Mutations in a nanobody designed against a DUF2442 domain-containing protein

Target, from an Actinomycetota DUF2442 domain-containing protein: MLEVTVLRPYAQFPDETVIAYSDIREDQTVEIAIERPRDWGFDSARCLMPAYRWFDIDGFSDKDLAGFELFLRNNAPLIFEFANDPNSGWRAA

Starting nanobody: QVQLQESGGGLVQPGGSLRLSCAASGFTVGDYAMGWVRQAPGEGREWVSAISKFLGLTYYADSVKGRFTIARDNVKNTLYLLMDSLKSDDTAVYYCARFEPTGRGGPPGKAYWGQGTQVTVSS

Predicted starting complex, target first:
């Protein structure tokens, strides 16, 4: 069954890269989307946590993905906390 | 099979507004980064705006920031460019563009272009 995935921003970097996360799924996974603007489009990738399986990669190098994976591993507890409670984290007042 | 059909261009006075539409067929607009490019007479093509595929991040050329808004409707499979406060310098043929994927570590890619729609800003 194809479902619409809602992605919420987790972090924005000085180079305008955005990392976003999904709600937690029934199988206890969280989908990550990463996008970085370029003059001629965007770099993008998806990652499934906690397996750290990368897919739909466009433009990002292996060095980029390794850096993002380190970031995700260091932030995993908070990312999963936010994914389990869609009203936490990025919620505006 | 893949088609981009622009519409909504026309003649407008300075300070006026237009909404350009780009109806896509043969693909889903939400699966690609999309954008608008324009070409004025005797000039090269200039990127105007772009929107990313997953997060809907938007980018604008400095010359149009604050005046133009890019939007995507995945249900209608259509890309829009809302143009406000139009100036004579905005006169151009406007093209809808689909960014082609470049793969892992790939260089900046090519885009697939539509046929274009003429926008003329004249008093």
């Amino acid at each position: 069954m194809l479902e619409v995935t809602v992605l919420r921003p987790y972090a924005q970097f000085p180079d305008e890269t955005v990392i976003a996360y999904s709600d937690i799924r029934e199988d206890q996974t969280v989908e990550i989307a990463i996008e970085r603007p370029r003059d001629w489009g965007f770099d993008s990738a998806r990652c499934l946590m906690p397996a750290y399986r990368w897919f739909d990669i466009d433009g990002f190098s292996d060095k980029d993905l390794a850096g993002f994976e380190l970031f995700l591993r260091n932030n995993a507890p908070l990312i999963f906390e936010f994914a389990n409670d869609p009203n936490s984290g990025w919620r505006a007042a | 099979q893949v088609q981009l059909q622009e519409s909504g261009g026309g003649l407008v006075q300075p300070g006026g507004s237009l909404r350009l539409s780009c109806a896509a067929s043969g693909f889903t607009v939400g699966d690609y980064a999309m954008g608008w490019v324009r070409q004025a007479p005797g000039e090269g093509r200039e990127w105007v705006s772009a929107i990313s595929k997953f997060l809907g991040l938007t980018y604008y050329a400095d010359s149009v920031k604050g005046r133009f808004t890019i939007a995507r409707d995945n249900v209608k499979n259509t890309l829009y460019l809302l143009m406000d406060s139009l100036k004579s310098d905005d006169t151009a043929v406007y093209y809808c563009a689909r960014f082609e994927p470049t793969g892992r570590g790939g260089p900046p890619g090519k885009a697939y272009w539509g046929q274009g729609t003429q926008v003329t800003v004249s008093s």

The modelled site covered several target strands and adjoining loops. The binder's CDR2 lay against target Leu7, Val18, Ala20, Glu35 and Phe42, CDR1 also met Phe42, and framework Trp47 rested on target Trp40. CDR3 ran along target Ile57 to Asp62. Numbering is sequential along each chain and follows no antibody scheme.

All structures and outcomes were computed predictions, and binding was never measured. Each mutation was made in the binder, and each mutant was built on and compared with the current lead, initially the starting nanobody.

(1) Aspartate was put in place of Ser52, a CDR2 residue that hydrogen-bonded to target Glu35 and lay against Phe42. The predicted outcome for binding was a steep decline. The mutant could not be placed reliably on the target, probably because a hydrogen-bond donor had given way to a negative charge beside the glutamate.

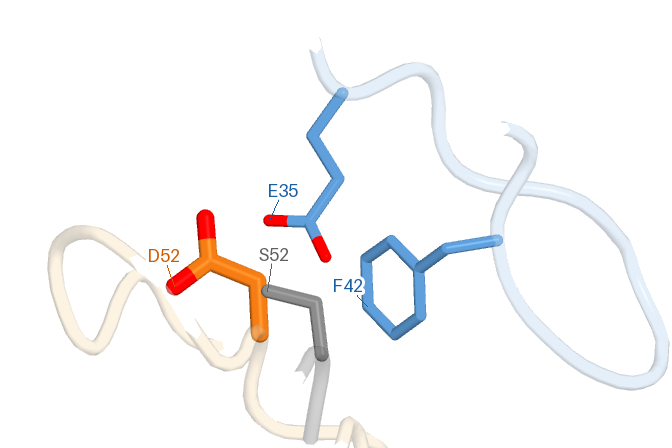
Aspartate in place of Ser52 is shown with target Glu35 and Phe42, with the old side chain gray, the new one orange and target residues blue. Each close-up shows one of several predicted models, with close polar atoms joined by dashes; the text goes by what most predictions agree on, which may be fewer bonds.

(2) Isoleucine was put in place of Arg104, which reached from CDR3 to touch target Ile57 and form a salt bridge with Asp62. Interaction with the target was predicted to be essentially unaffected, and arginine was kept. Isoleucine met target Ile57 and Ser61, suggesting that the salt bridge was dispensable or that the new packing offset its loss.

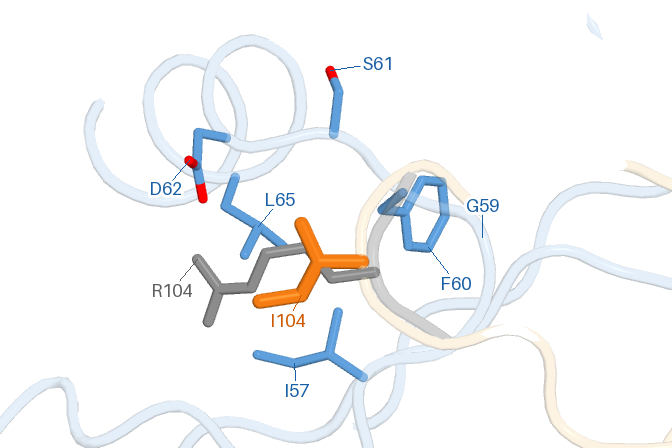
Isoleucine in place of Arg104 is shown with target Ile57, Ser61 and Asp62.

(3) This mutant carried glutamine in place of Gly105 in CDR3, whose backbone hydrogen-bonded to that of target Phe60. The model indicated a weakened interface. Glutamine made no consistent target contact, so the loop may have needed glycine's small size or flexibility to bring the backbones together.

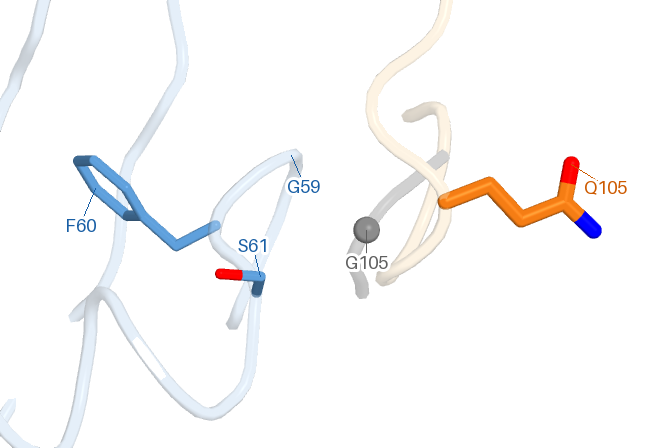
Glutamine in place of Gly105 is shown with target Gly59, Phe60 and Ser61.

(4) Lysine was put in place of Leu55 in CDR2, which nestled among target Leu7, Val18, Ala20 and Glu35 and hydrogen-bonded to Glu35 through its backbone. The mutant was predicted to bind far worse. No dependable binding mode emerged, plausibly because burying a charge in this largely hydrophobic patch was costly.

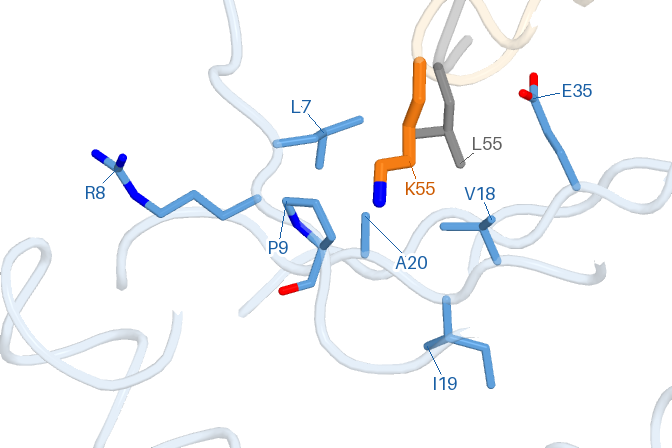
Lysine in place of Leu55 is overlaid on the earlier pose, with target Leu7, Val18, Ala20 and Glu35.

(5) Four mutations were combined: leucine in place of Ala33 in CDR1, asparagine in place of Phe54 in CDR2, and arginine in place of Pro101 and phenylalanine in place of Gly105 in CDR3. On the target, the alanine had touched Phe42, and the original phenylalanine Glu35, Ser44 and Arg46; the proline had grazed Asp58, and the glycine had bonded to the Phe60 backbone. The combination appeared highly detrimental to predicted binding. The modelled complex was too uncertain to yield contacts, and no single mutation could be blamed.

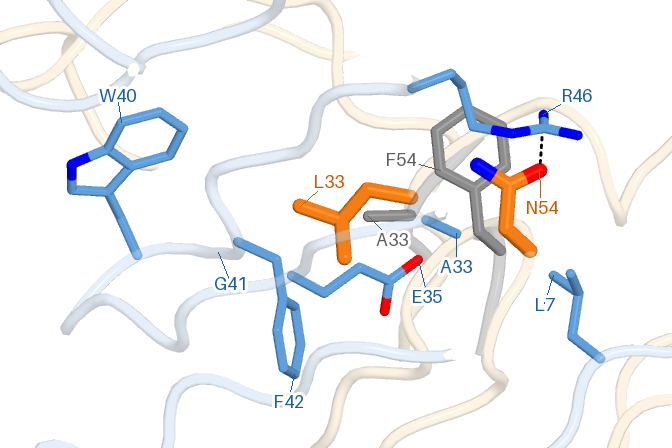
Asparagine in place of Phe54 and leucine in place of binder Ala33 are shown with target Glu35, Phe42 and Arg46.

(6) Phenylalanine was put in place of binder Ala33, which sat against target Phe42. The computed outcome for binding was a large decline. No reliable pose was found; the bulky ring probably lacked room beside the target's own.

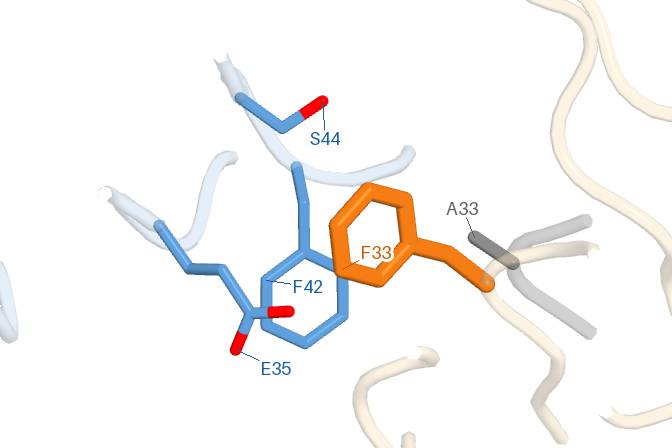
Phenylalanine in place of binder Ala33 is shown with target Glu35, Phe42 and Ser44.

(7) Leucine was put in place of Gly105, the backbone partner of target Phe60. Interaction with the target was predicted to be disfavoured, and the binder's position became uncertain. With both a polar and a nonpolar replacement faring worse, the likely cause was the loss of glycine itself.

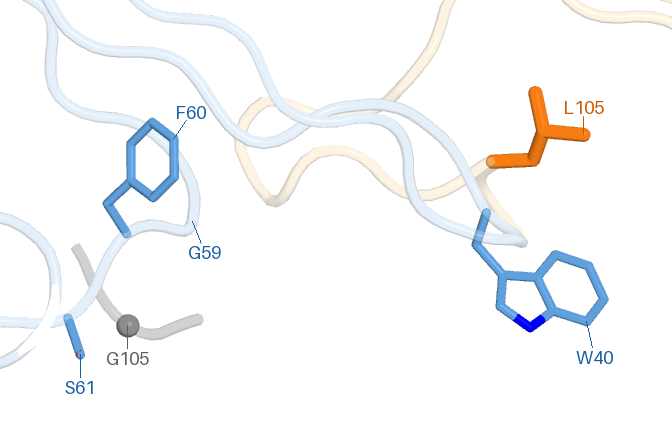
Leucine in place of Gly105 is overlaid on the earlier pose, with target Gly59, Phe60 and Ser61.

(8) This mutant had asparagine in place of Leu55, which covered target Leu7, Val18 and Ala20. According to the model, the mutation greatly weakened the interface. No trustworthy arrangement emerged. Since a neutral polar residue also did poorly here, lost hydrophobic packing seemed a better explanation than charge alone.

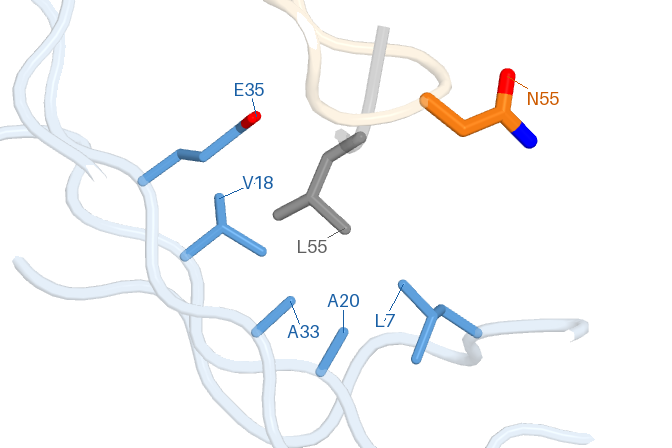
Asparagine in place of Leu55 is overlaid on the earlier pose, with target Leu7, Val18 and Ala20.

(9) Arginine in place of Lys53 in CDR2 was paired with valine in place of Thr102 in CDR3. The lysine had only brushed target Glu35, Ser44 and Asp58, while the threonine had hydrogen-bonded to Asp58 through both backbone and side chain. The mutant was predicted to bind better and became the current lead. Arg53 formed a salt bridge with target Asp56 and a backbone hydrogen bond to Glu35, and Val102 kept the backbone bond to Asp58. Arginine's reach toward this acidic surface may have helped, although the two mutations were not separated.

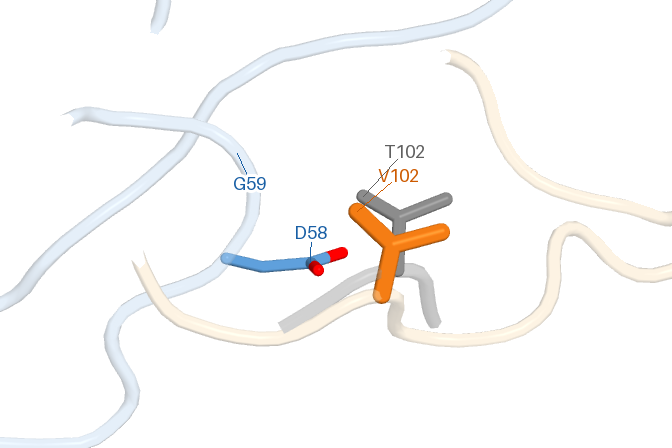
Valine in place of Thr102 is shown with target Asp58 and Gly59.

(10) Valine was put in place of Arg53, the partner of target Glu35 and Asp56. The mutation appeared detrimental to modelled binding. Valine only skimmed target Glu35 and Ser44, and binder Val37 lost contact with target Trp40. A short nonpolar side chain presumably could not replace arginine's polar contacts.

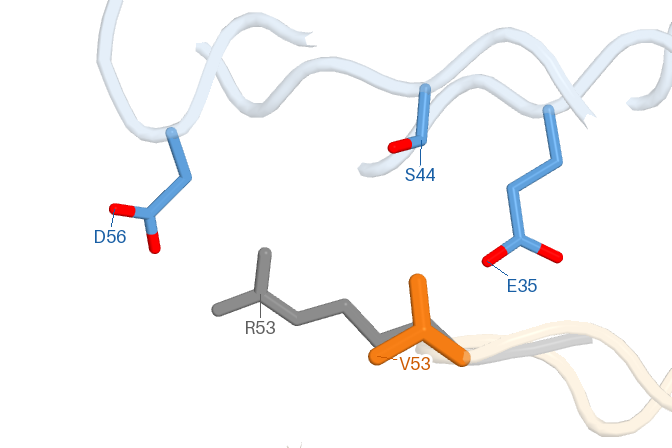
Valine in place of Arg53 is shown with target Glu35, Ser44 and Asp56.

(11) Serine was put in place of Gly106 in CDR3, which made marginal contact with target Arg38 and Gly59. The predicted outcome for binding was a decline. Serine made the same faint contacts, which left the result unexplained.

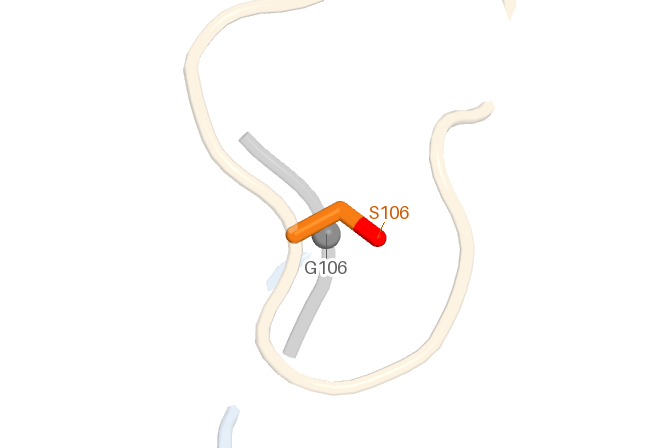
Serine is shown in place of binder Gly106.

(12) Phenylalanine was put in place of Arg104, which still touched target Ile57 and paired with Asp62. Interaction with the target was predicted to be strongly disfavoured, and no credible pose remained. Because isoleucine had been tolerated in the starting design, the ring's bulk or shape was a likelier cause than the missing charge.

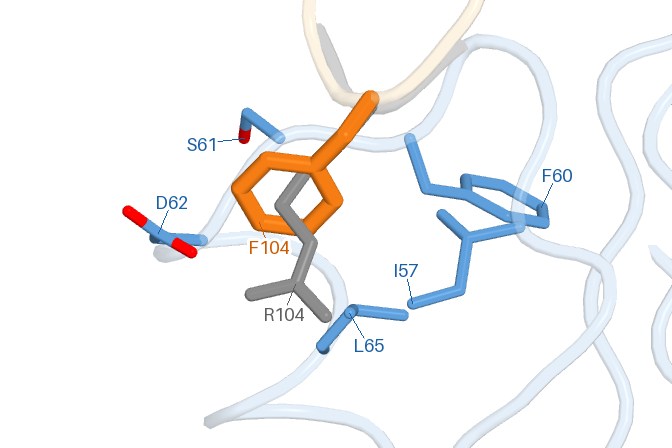
Phenylalanine in place of Arg104 is shown with target Ile57, Phe60 and Asp62.

(13) This mutant carried asparagine in place of binder Ala33, which in the current lead only grazed target Phe42. The model indicated a strengthened interface, and the mutation was carried forward. Asn33 lay against Phe42 and hydrogen-bonded to its backbone, suggesting that a compact amide suited a space too tight for phenylalanine. Binder Arg53 exchanged its Glu35 bond and Asp56 salt bridge for hydrogen bonds to target Ser44 and the Asp56 backbone. The binder's Gly106 backbone gained a bond to target Arg38, while Val37 left target Trp40.

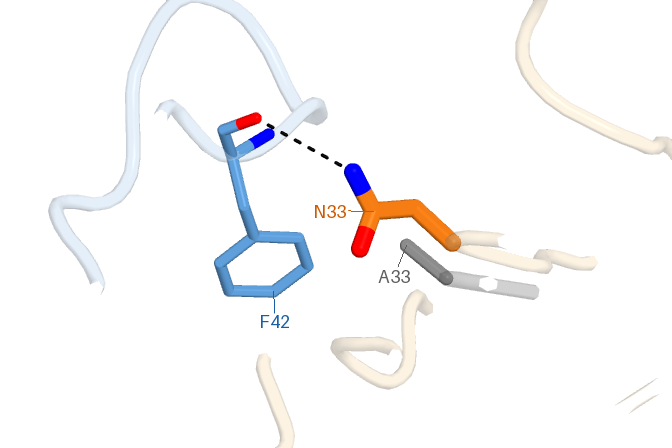
Asparagine in place of binder Ala33 is shown with target Phe42.

(14) Leucine was put in place of Phe54, which rested on target Glu35, Ser44, Arg46 and Asp56 and made a backbone hydrogen bond to Glu35. The mutant was predicted to bind better and became the current lead. Leucine kept all these contacts except Asp56 and added target Ala33. Binder Arg53 regained its Glu35 bond and Asp56 salt bridge, perhaps because its smaller neighbour left more room, and Arg104 came to touch target Ser61.

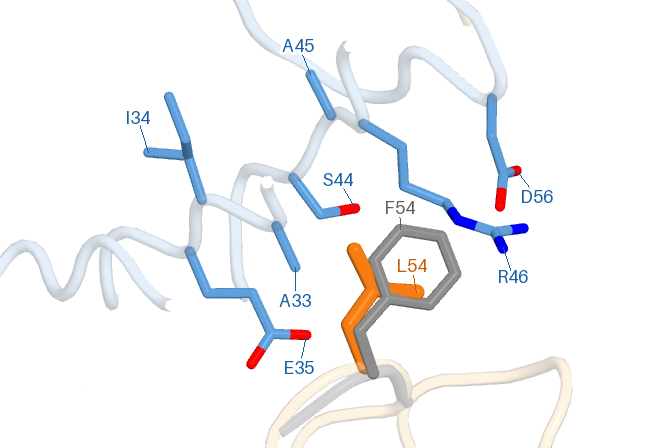
Leucine in place of Phe54 is shown with target Ala33, Glu35, Ser44, Arg46 and Asp56.

(15) Asparagine in place of Tyr59 in CDR2 was combined with three CDR3 mutations: glutamate in place of Phe99, proline in place of Arg104 and arginine in place of Pro108. Tyr59 had hydrogen-bonded to target Glu16 and touched Pro37 and Phe42, and Phe99 had covered target Trp40 and Gly41. Arg104 had engaged target Ile57, Ser61 and Asp62, and Pro108 had met target Arg38. The set appeared beneficial to predicted binding, and all four were retained. Arg108 formed salt bridges with target Asp43 and Asp58, bonded to the Phe42 backbone, and lay against Gly41, Phe42 and the like-charged Arg38. Asn59 touched target Trp40, Pro104 touched target Ser61, and Glu99 scarcely reached target Gly41 and Phe42. Binder Gly103 lost its bonds to target Asp58 and Gly59, and Gly105 its bond to Phe60, whereas Val102 gained one to target Gly59 and Leu57 reached target Phe42. The Arg108 network may have outweighed the losses, but no mutant isolated it.

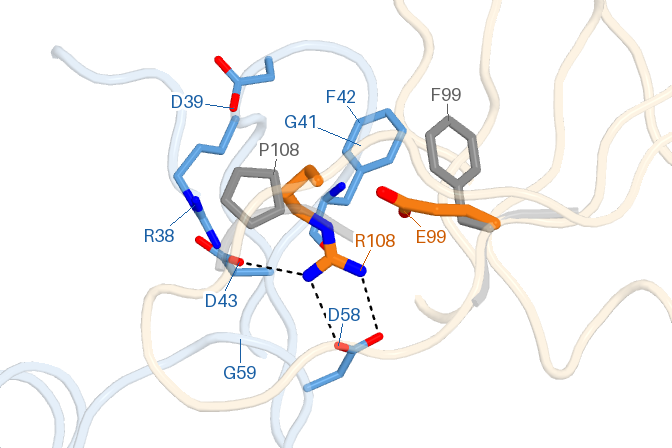
Arginine in place of Pro108 and glutamate in place of Phe99 are shown with target Arg38, Phe42, Asp43 and Asp58.

(16) Leucine in place of Pro104 was paired with phenylalanine in place of Gly106. The proline had touched target Ser61, and the glycine backbone had bonded to target Arg38. The predicted outcome for binding was a sharp decline. Neither new residue held a lasting target contact, binder Val102 and Gly105 lost their backbone bonds to target Gly59, and Arg108 left target Gly41. New links from binder Asn59, Glu99 and Gly103 to target Asp39, Arg38 and Asp58, respectively, evidently did not compensate. Either larger side chain, or both, may have displaced the loop.

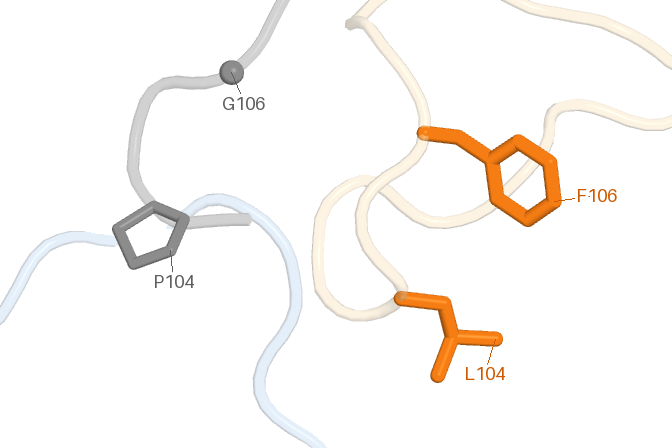
Leucine in place of Pro104 and phenylalanine in place of Gly106 are shown with the earlier binder overlaid on the new pose.

Mutant 15 was the best design overall. It was predicted to bind far better than the starting nanobody, with a confidently modelled interface, and carried Asn33, Arg53, Leu54, Asn59, Glu99, Val102, Pro104 and Arg108.

Final sequence: QVQLQESGGGLVQPGGSLRLSCAASGFTVGDYNMGWVRQAPGEGREWVSAISRLLGLTNYADSVKGRFTIARDNVKNTLYLLMDSLKSDDTAVYYCAREEPVGPGGPRGKAYWGQGTQVTVSS

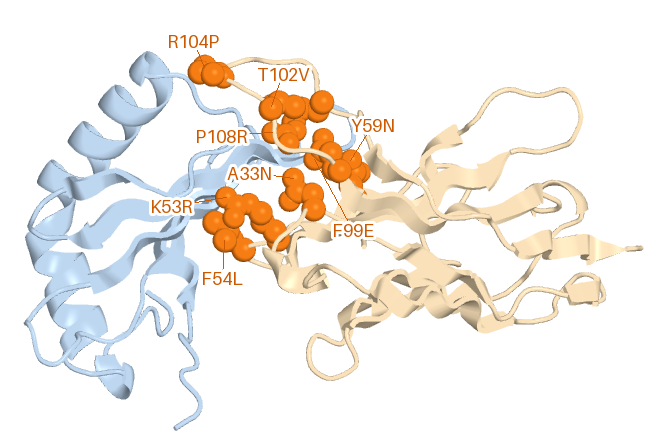
The final complex is shown with the target pale blue, the binder pale orange and the side chains that differ from the start as orange spheres.

The predictions favoured a binder anchored through CDR2, with hydrophobic leucine at 55 over target Leu7, Val18 and Ala20, and a small hydrogen-bond donor at 52 beside target Glu35. They preferred arginine at 53, within reach of target Asp56, and leucine to phenylalanine at 54. At binder position 33, they favoured a compact amide able to bond to the target Phe42 backbone, while binder Trp47 covered target Trp40.

In CDR3, the predictions favoured glycines at 105 and 106, in a loop whose backbone bonded to target Arg38, Asp58 and Gly59. Arginine at 108 matched target Asp43 and Asp58, although it was assessed only in combination, and position 104 needed no positive charge. The predictions argued against an acid at 52, polar or charged residues at 55, a short nonpolar residue at 53, phenylalanine at 33 or 104, and added side chains at 105 or 106.